The target was a DUF6894 domain-containing protein from Bradyrhizobium erythrophlei. The binding site spanned one face of a helix, together with neighboring strands and loops, and mixed hydrophobic side chains with histidines and acidic residues.

Target sequence: MQKFFFDMKDGVPLRDSVGLEFKTNADAIAHCKVLAQHFRDESLRDDQDLEISVVNALGREIHRQFVHRE

The binder was a nanobody of 123 residues, numbered here sequentially along its chain rather than by an antibody scheme.

Starting sequence: QVQLVESGGGLAQAGGSLRLSCAASGRTSSSKIMAWFRQPPGKEREFVAAGTSNLRSTYYADSVKGRFTISRDNAKNTVYLQMNSLKPEDTAVYYCAAMDVDYYKPSLKYDYWGQGTQVTVSS

Backbone model:
């Protein structure tokens, strides 16, 4: 298991200080997509610039995506 | 405030099936990400499955993919974990958890946890 952090950015960075554990990078990225889809489905935090970054335990960003655009 | 109560645990034989339920009660809020975790004996708690409140997006740990299925009955405010082709290594306390993401949070964590239900799979 490896810890991953889901940092959010909406003009100002919001760091995930807790994180979630996953076996692989792919699992963490899949969770990011579930989280983004949740925001889209519920029309939550509807800033078109809202981003989520997946950061591994070494501090490396392994994935980034916009929530409400593309 | 939301309370989660798991049920449906018990003893199963290898190759068998169990269905876990997670009933949510308390103040209704907007939808949450729902997940299942488990804690095997002497090990750290590990992720099993999660999905959006409407289950349009779901994912599973590799160790359970193809065998476990998360589902939901919104009328009953209940999330299920269907566990098929059970193995002895699936023995654990299973926890239901919910992440409230409809409010600003500096950290994304599961805010609500049930008390757990024991699943024991014998060979």
């Amino acid at each position: 298991m490896q810890k991953f952090f889901f940092d959010m950015k909406d003009g100002v960075p919001l760091r995930d200080s807790v994180g979630l554990e996953f076996k692989t990078n792919a699992d963490a990225i899949a969770h990011c997509k579930v989280l983004a889809q949740h925001f889209r489905d519920e029309s939550l935090r509807d800033d078109q610039d809202l981003e989520i970054s997946v950061v591994n335990a070494l501090g490396r960003e392994i994935h980034r995506q916009f929530v409400h655009r593309e | 405030q939301v309370q989660l109560v798991e049920s449906g645990g018990g003893l199963a034989q290898a190759g068998g099936s169990l269905r876990l339920s997670c009933a949510a009660s308390g103040r209704t809020s907007s939808s949450k990400i729902m997940a299942w975790f488990r804690q095997p004996p002497g090990k750290e708690r590990e992720f099993v499955a999660a999905g959006t409140s409407n289950l349009r997006s779901t994912y599973y740990a590799d160790s359970v993919k193809g065998r476990f299925t998360i589902s939901r009955d919104n009328a009953k405010n209940t999330v299920y974990l269907q566990m098929n082709s059970l193995k002895p290594e699936d023995t654990a306390v299973y926890y239901c958890a919910a992440m409230d993401v409809d409010y600003y949070k500096p950290s994304l964590k599961y805010d609500y946890w049930g008390q757990g239900t024991q699943v024991t799979v014998s060979s």

All structures and outcomes below were computed, and none was measured in an assay. In the starting model, the binder's Ile33, Thr52 and Val101 lay along the target helix around Val34, Leu35 and His38, while its Arg56 formed a salt bridge with target Asp41. Each candidate was made from the running best and compared with it.

## Candidate 1: Y104Q

Y104Q, in CDR3, left predicted binding about the same. The binder's Tyr104 had only grazed target Arg45, and glutamine found no lasting partner, so the ring probably contributed little. The starting design remained the running best.

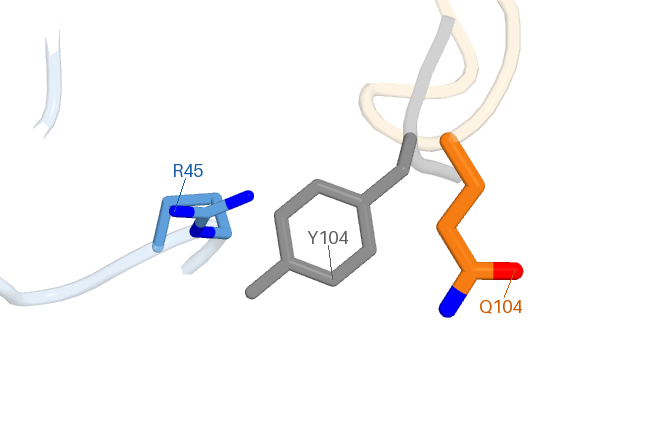
Y104Q near target Arg45, with the old side chain gray, the new one orange and target residues blue, as in all close-ups. Each close-up shows one of several predicted models, with close polar atoms joined by dashes; the description keeps to bonds found in a majority of the models.

## Candidate 2: Y103R

The CDR3 substitution Y103R ranked higher. Tyrosine had made no persistent contact, whereas arginine lay against target Phe39, Leu44 and Asp47 and formed salt bridges with Glu42 and Asp47. A long side chain with a positive tip seemed well suited to this partly hydrophobic, partly acidic patch. This candidate became the running best.

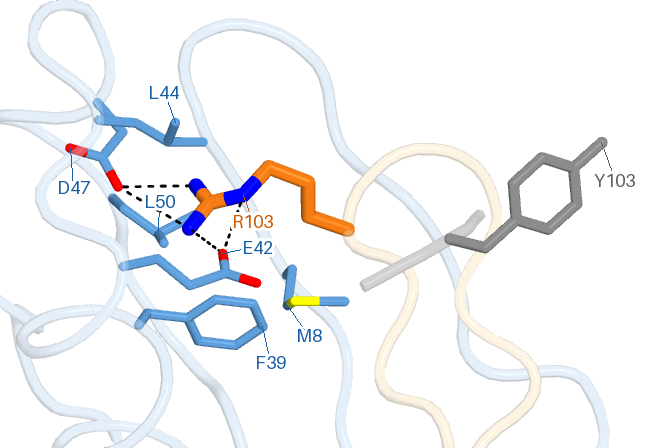
Y103R with target Phe39, Glu42, Leu44 and Asp47, the old binder overlaid on the new pose.

## Candidate 3: G51R

G51R, in CDR2, was predicted to be harmful. The binder's Gly51 had sat at the edge of contact with target Val34. With arginine, the complex could not be modelled reliably, so crowding was only a possible explanation. The substitution was dropped.

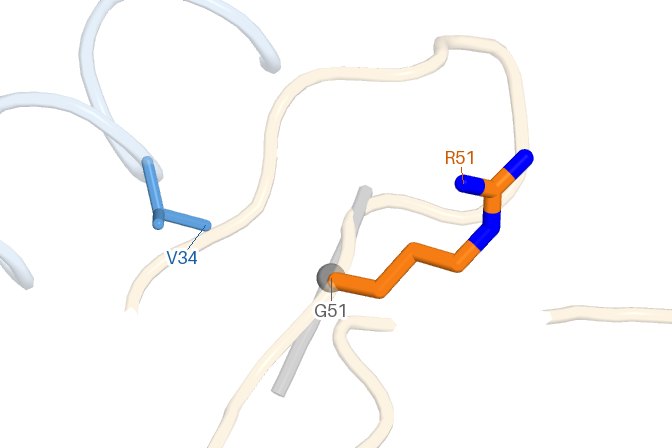
G51R near target Val34.

## Candidate 4: L108M

Predicted affinity was higher with L108M, in CDR3. Leucine had touched target Phe6, Asp16 and Leu35. Methionine kept those contacts, reached Met8 and Leu20, and added a backbone hydrogen bond with Asp16. Its longer, flexible chain probably fitted this hydrophobic patch better. The binder's Tyr110 also gained a hydrogen bond to target His31, and L108M was carried forward.

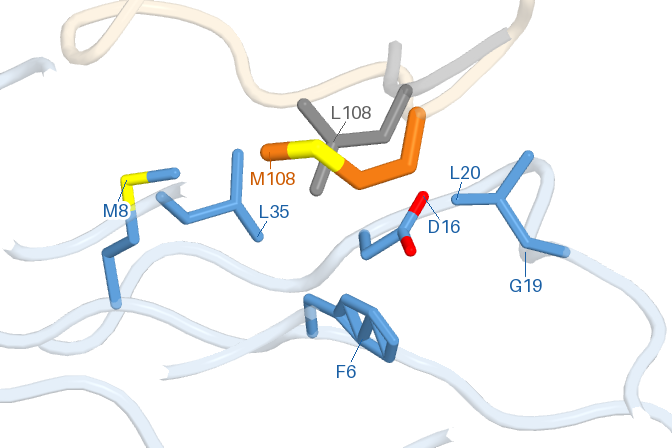
L108M among target Phe6, Met8, Asp16, Leu20 and Leu35.

## Candidate 5: Y110V

Y110V, also in CDR3, was predicted to diminish binding. Tyrosine had rested against target Leu20 while hydrogen-bonding to His31. Valine, short and without a hydroxyl, only brushed Leu20. The binder's Tyr59 shifted its hydrogen bond from target Asp27 to His31, apparently without making up the loss. Tyr110 stayed.

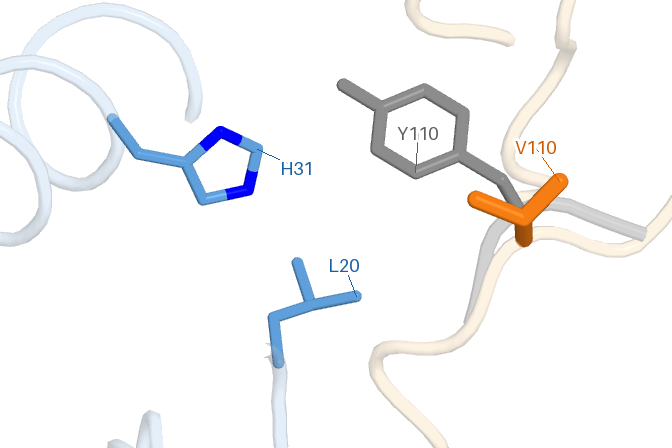
Y110V with target Leu20 and His31.

## Candidate 6: K32Y and K105S

Together, K32Y in CDR1 and K105S in CDR3 were predicted to be harmless but brought no gain. Neither lysine had a consistent partner on the target. The new tyrosine merely skimmed target His38, and the serine made no lasting contact. Neither was kept.

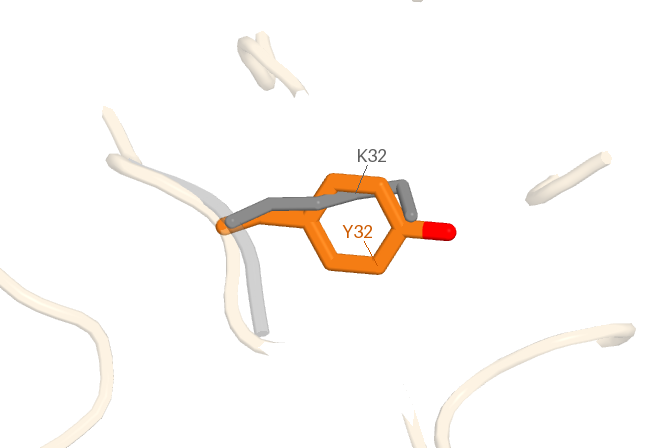
K32Y, with no target residue close enough to be drawn.

## Candidate 7: Y59D and Y110F

Predicted binding was much weaker with Y59D, in CDR2, and Y110F. The binder's Tyr59 had hydrogen-bonded to target Asp27. Aspartate touched target Ala30 and His31 but put a negative charge near Asp27, a plausible source of repulsion. Phe110 kept the contact with target Leu20 and lost the bond to His31. The two effects could not be separated, and the pair was discarded.

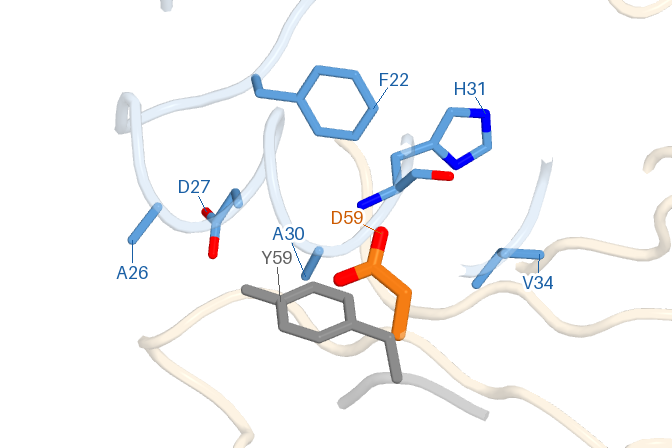
Y59D near target Asp27, Ala30 and His31.

## Candidate 8: K105S and M108L

The combination of K105S and M108L ranked lower. Position 105 stayed clear of the target, while leucine at 108 lost the contacts with target Asp16 and Leu20, including the backbone hydrogen bond. Since L108M alone had been favorable, its reversal was the likelier cause. The running best was unchanged.

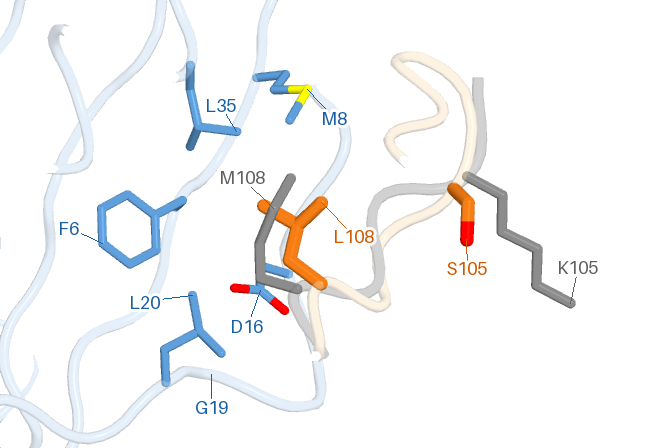
M108L and K105S, with target Phe6, Met8, Asp16, Leu20 and Leu35.

## Candidate 9: Y110Q

Y110Q was predicted to be very harmful. Glutamine can form hydrogen bonds, but it lacks the ring that had lain against target Leu20. No dependable pose emerged, so its contacts could not be examined. It was set aside.

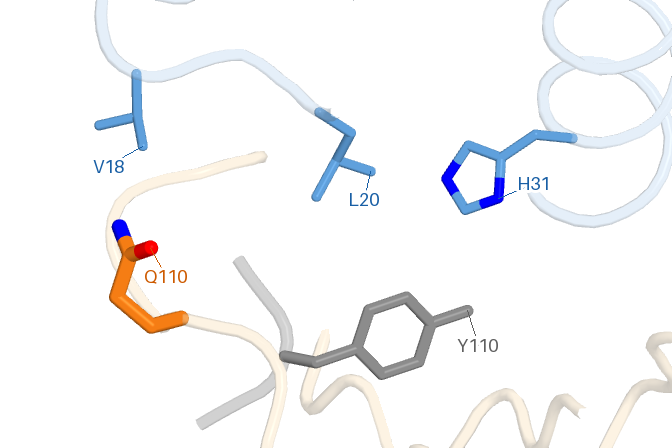
Y110Q near target Val18, Leu20 and His31.

## Candidate 10: G51R

G51R, now on the design carrying Arg103 and Met108, ranked far lower. Like glycine, arginine made only glancing contact with target Val34, and the binder's framework Glu46 lost its packing against target Lys23. These small changes did not explain so large a drop. Gly51 was retained.

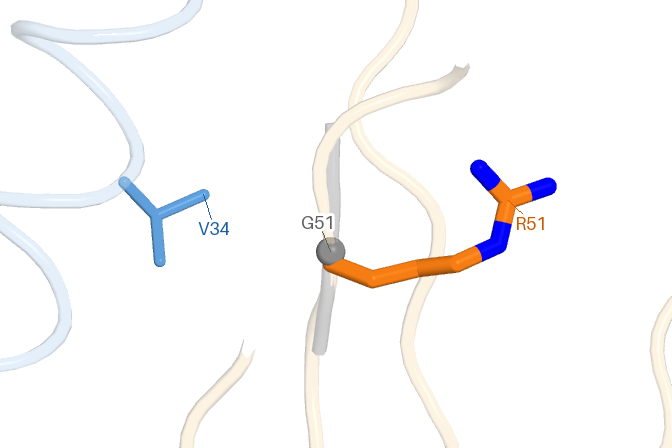
G51R beside target Val34.

## Candidate 11: R103Y

With R103Y, predicted affinity was lower. Tyrosine leaned against target Arg45 but gave up the salt bridges to Glu42 and Asp47 and the contacts with Phe39 and Leu44. This mirrored candidate 2 and supported the value of a positive charge here. Arg103 stayed.

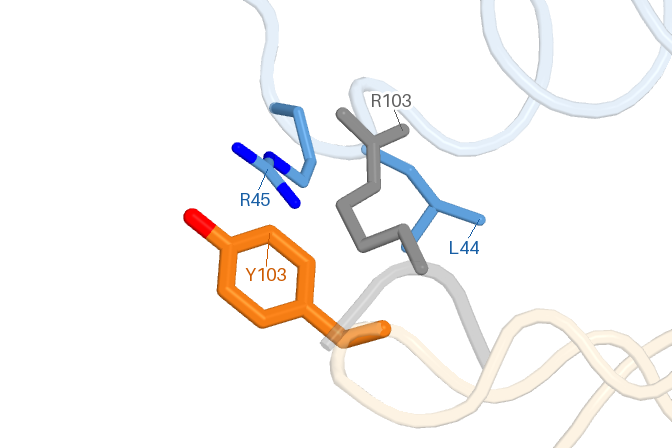
R103Y with target Leu44 and Arg45, the old binder overlaid on the new pose.

## Candidate 12: M99F

M99F, in CDR3, was predicted to diminish binding sharply. Methionine had touched target Leu20. Phenylalanine lost that contact and scarcely reached Leu35, and the bond between binder Tyr110 and target His31 disappeared. The rigid ring may have disturbed neighbors that a flexible chain had accommodated. It was not kept.

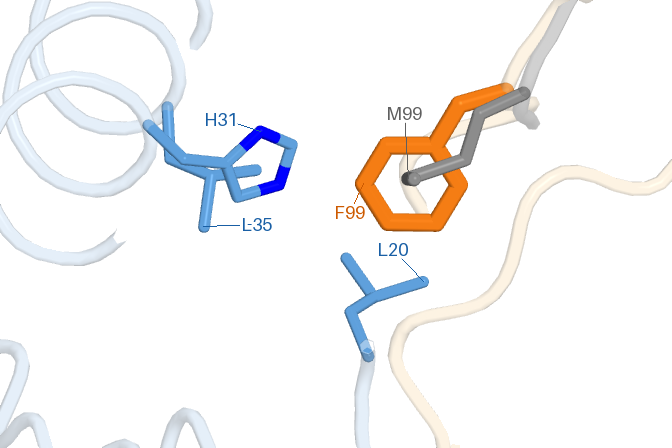
M99F near target Leu20, His31 and Leu35.

## Candidate 13: I33F

The CDR1 substitution I33F ranked far lower. Phenylalanine kept isoleucine's contacts with target Val34, Leu35 and His38 and added His31. However, binder Thr52 lost its contact with Val34, and binder Arg56 its contact with target Gln37. The larger side chain may have wedged CDR2 away from the helix, a reminder that an added contact can cost others. Ile33 remained.

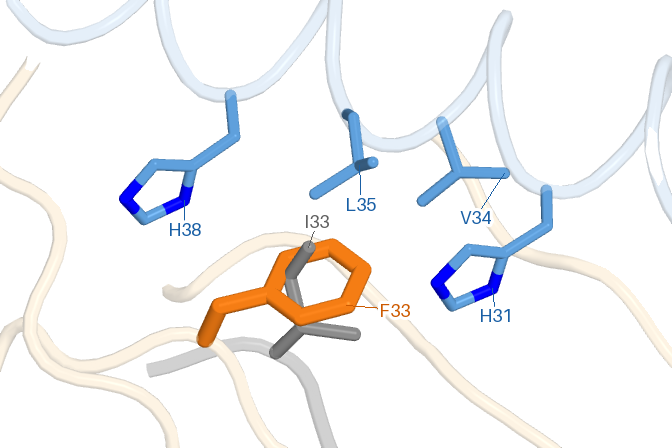
I33F against target His31, Val34, Leu35 and His38.

## Candidate 14: S57L and M99V

Combining S57L, in CDR2, with M99V made predicted binding much weaker. Ser57 had nestled against target Val34 and Gln37, and Met99 against Leu20. The new complex was too uncertain to interpret, so neither the larger leucine nor the shorter valine could be singled out. Both were dropped.

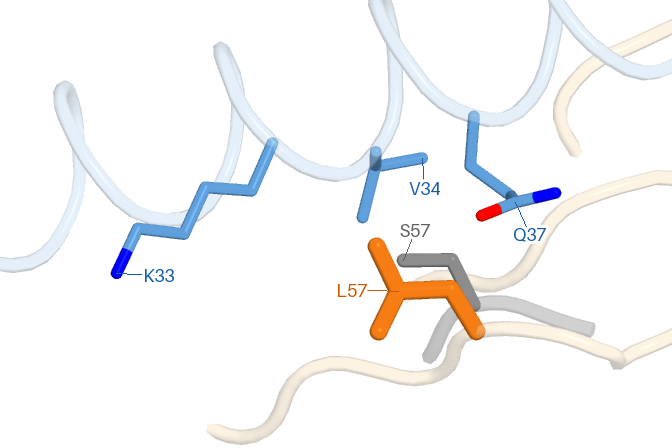
S57L near target Lys33, Val34 and Gln37.

## Candidate 15: M108N and Y110M

M108N with Y110M ranked lower. Asparagine hydrogen-bonded to target Asp16 and still touched Phe6 and Leu20, but lost Met8 and Leu35. Methionine at 110 hardly met target Leu20 and made no bond to His31. Reduced hydrophobic contact at either position could have been responsible, and the running best stood.

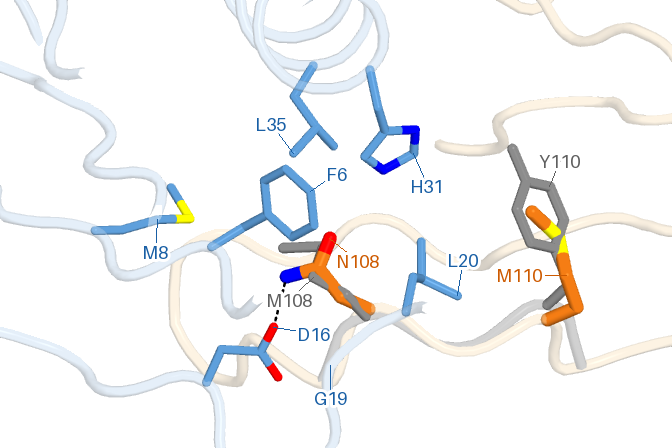
M108N and Y110M with target Phe6, Met8, Asp16, Leu20, His31 and Leu35.

## Candidate 16: Y110I

Y110I lowered predicted affinity. Isoleucine held neither of tyrosine's partners, target Leu20 and His31, and the salt bridge from binder Glu46 to target Lys23 was also lost. Hydrophobicity alone seemed insufficient at this position, so tyrosine was retained.

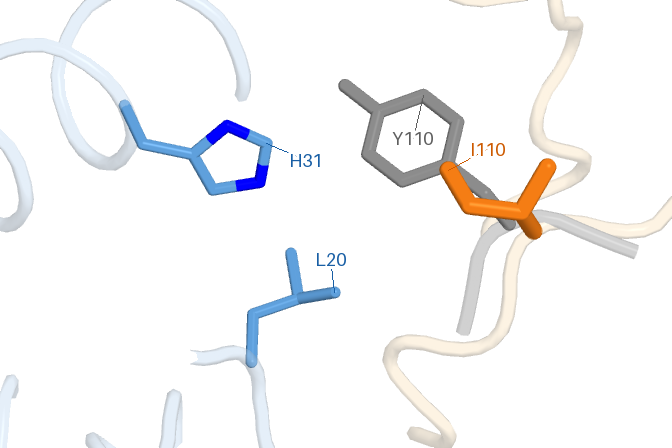
Y110I near target Leu20 and His31.

## Candidate 17: Y110L

Predicted binding was far weaker with Y110L. Leucine only grazed target Leu20 and could not hydrogen-bond to His31, while binder Ile33 traded target His38 for His31. This again suggested a need for the ring, though the contacts did not show why leucine fared worse than isoleucine. It was discarded.

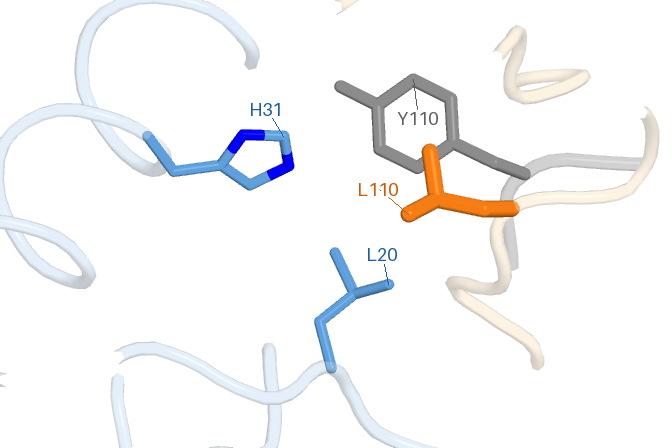
Y110L near target Leu20 and His31.

## Candidate 18: S107K and Y110F

S107K and Y110F, both in CDR3, were together predicted to boost binding. Serine had only skirted target Asp16, Ser17 and Val18, whereas lysine settled against Val18, probably through its long hydrocarbon chain. Phe110 held target Leu20 but lost the hydrogen bond to His31, which binder Tyr59 took up. Neither substitution was tested alone, so the gain belonged to the pair, which became the running best.

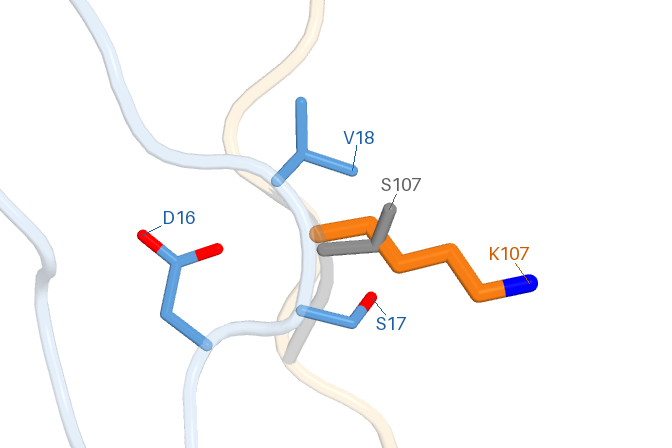
S107K beside target Asp16, Ser17 and Val18.

## Candidate 19: Y59G and F110Y

Y59G with F110Y ranked far higher. Tyr59 had touched target Phe22, Ala30, His31 and Val34, while glycine only approached Ala30 and Val34. The restored Tyr110 kept target Leu20 and took back the hydrogen bond to His31. Binder Ile33 regained target His38, and binder Glu46 regained its salt bridge with target Lys23. Removing the bulky ring may have let the binder sit better, but the effect of Y59G was not isolated. Both substitutions were kept.

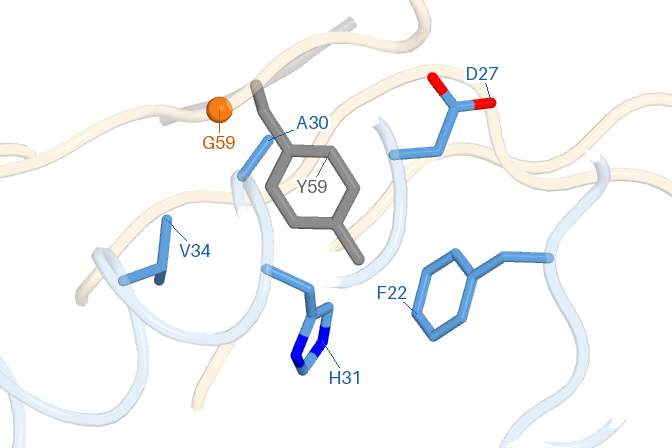
Y59G near target Phe22, Asp27, Ala30, His31 and Val34.

## The final design

Candidate 19 was the best overall. It ranked far higher than the starting design, and its interface was predicted with confidence. Its net substitutions were Y59G, Y103R, S107K and L108M.

Final sequence: QVQLVESGGGLAQAGGSLRLSCAASGRTSSSKIMAWFRQPPGKEREFVAAGTSNLRSTGYADSVKGRFTISRDNAKNTVYLQMNSLKPEDTAVYYCAAMDVDRYKPKMKYDYWGQGTQVTVSS

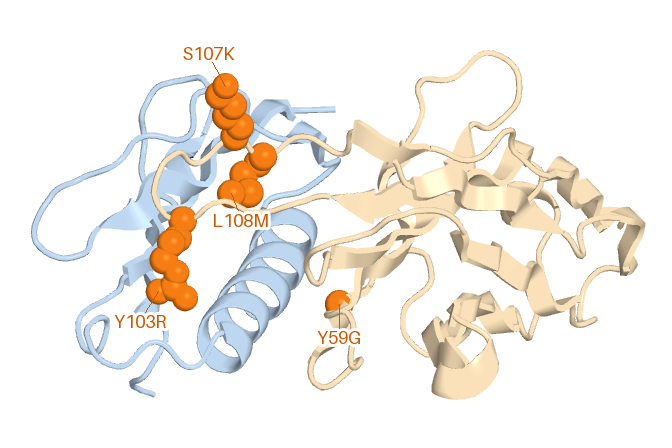
The final complex, with the target pale blue, the binder pale orange and side chains that differ from the start as orange spheres.

## What the predictions favored

The predictions favored a binder whose CDR3 met both the acidic and the hydrophobic parts of the site. Position 103 called for a long, positive arginine reaching target Glu42 and Asp47. Position 108 suited a flexible methionine among target Phe6, Leu20 and Leu35. Position 110 needed an aromatic ring against target Leu20, and tyrosine could also bond to His31. Lys107, against target Val18, and Gly59 were favored too, though each only as part of a pair.

Along the helix, binder Ile33 and Val101 supplied compact hydrophobic contacts with target Leu35 and His38, while binder Asn54 and Arg56 engaged target Asp41. Of these binder residues, only Ile33 was varied. Changes at binder positions 32, 104 and 105 made little difference.

The predictions argued against phenylalanine at binder positions 33 and 99, arginine at 51 and non-aromatic residues at 110. With less certainty, they also disfavored a negative charge at 59, next to target Asp27.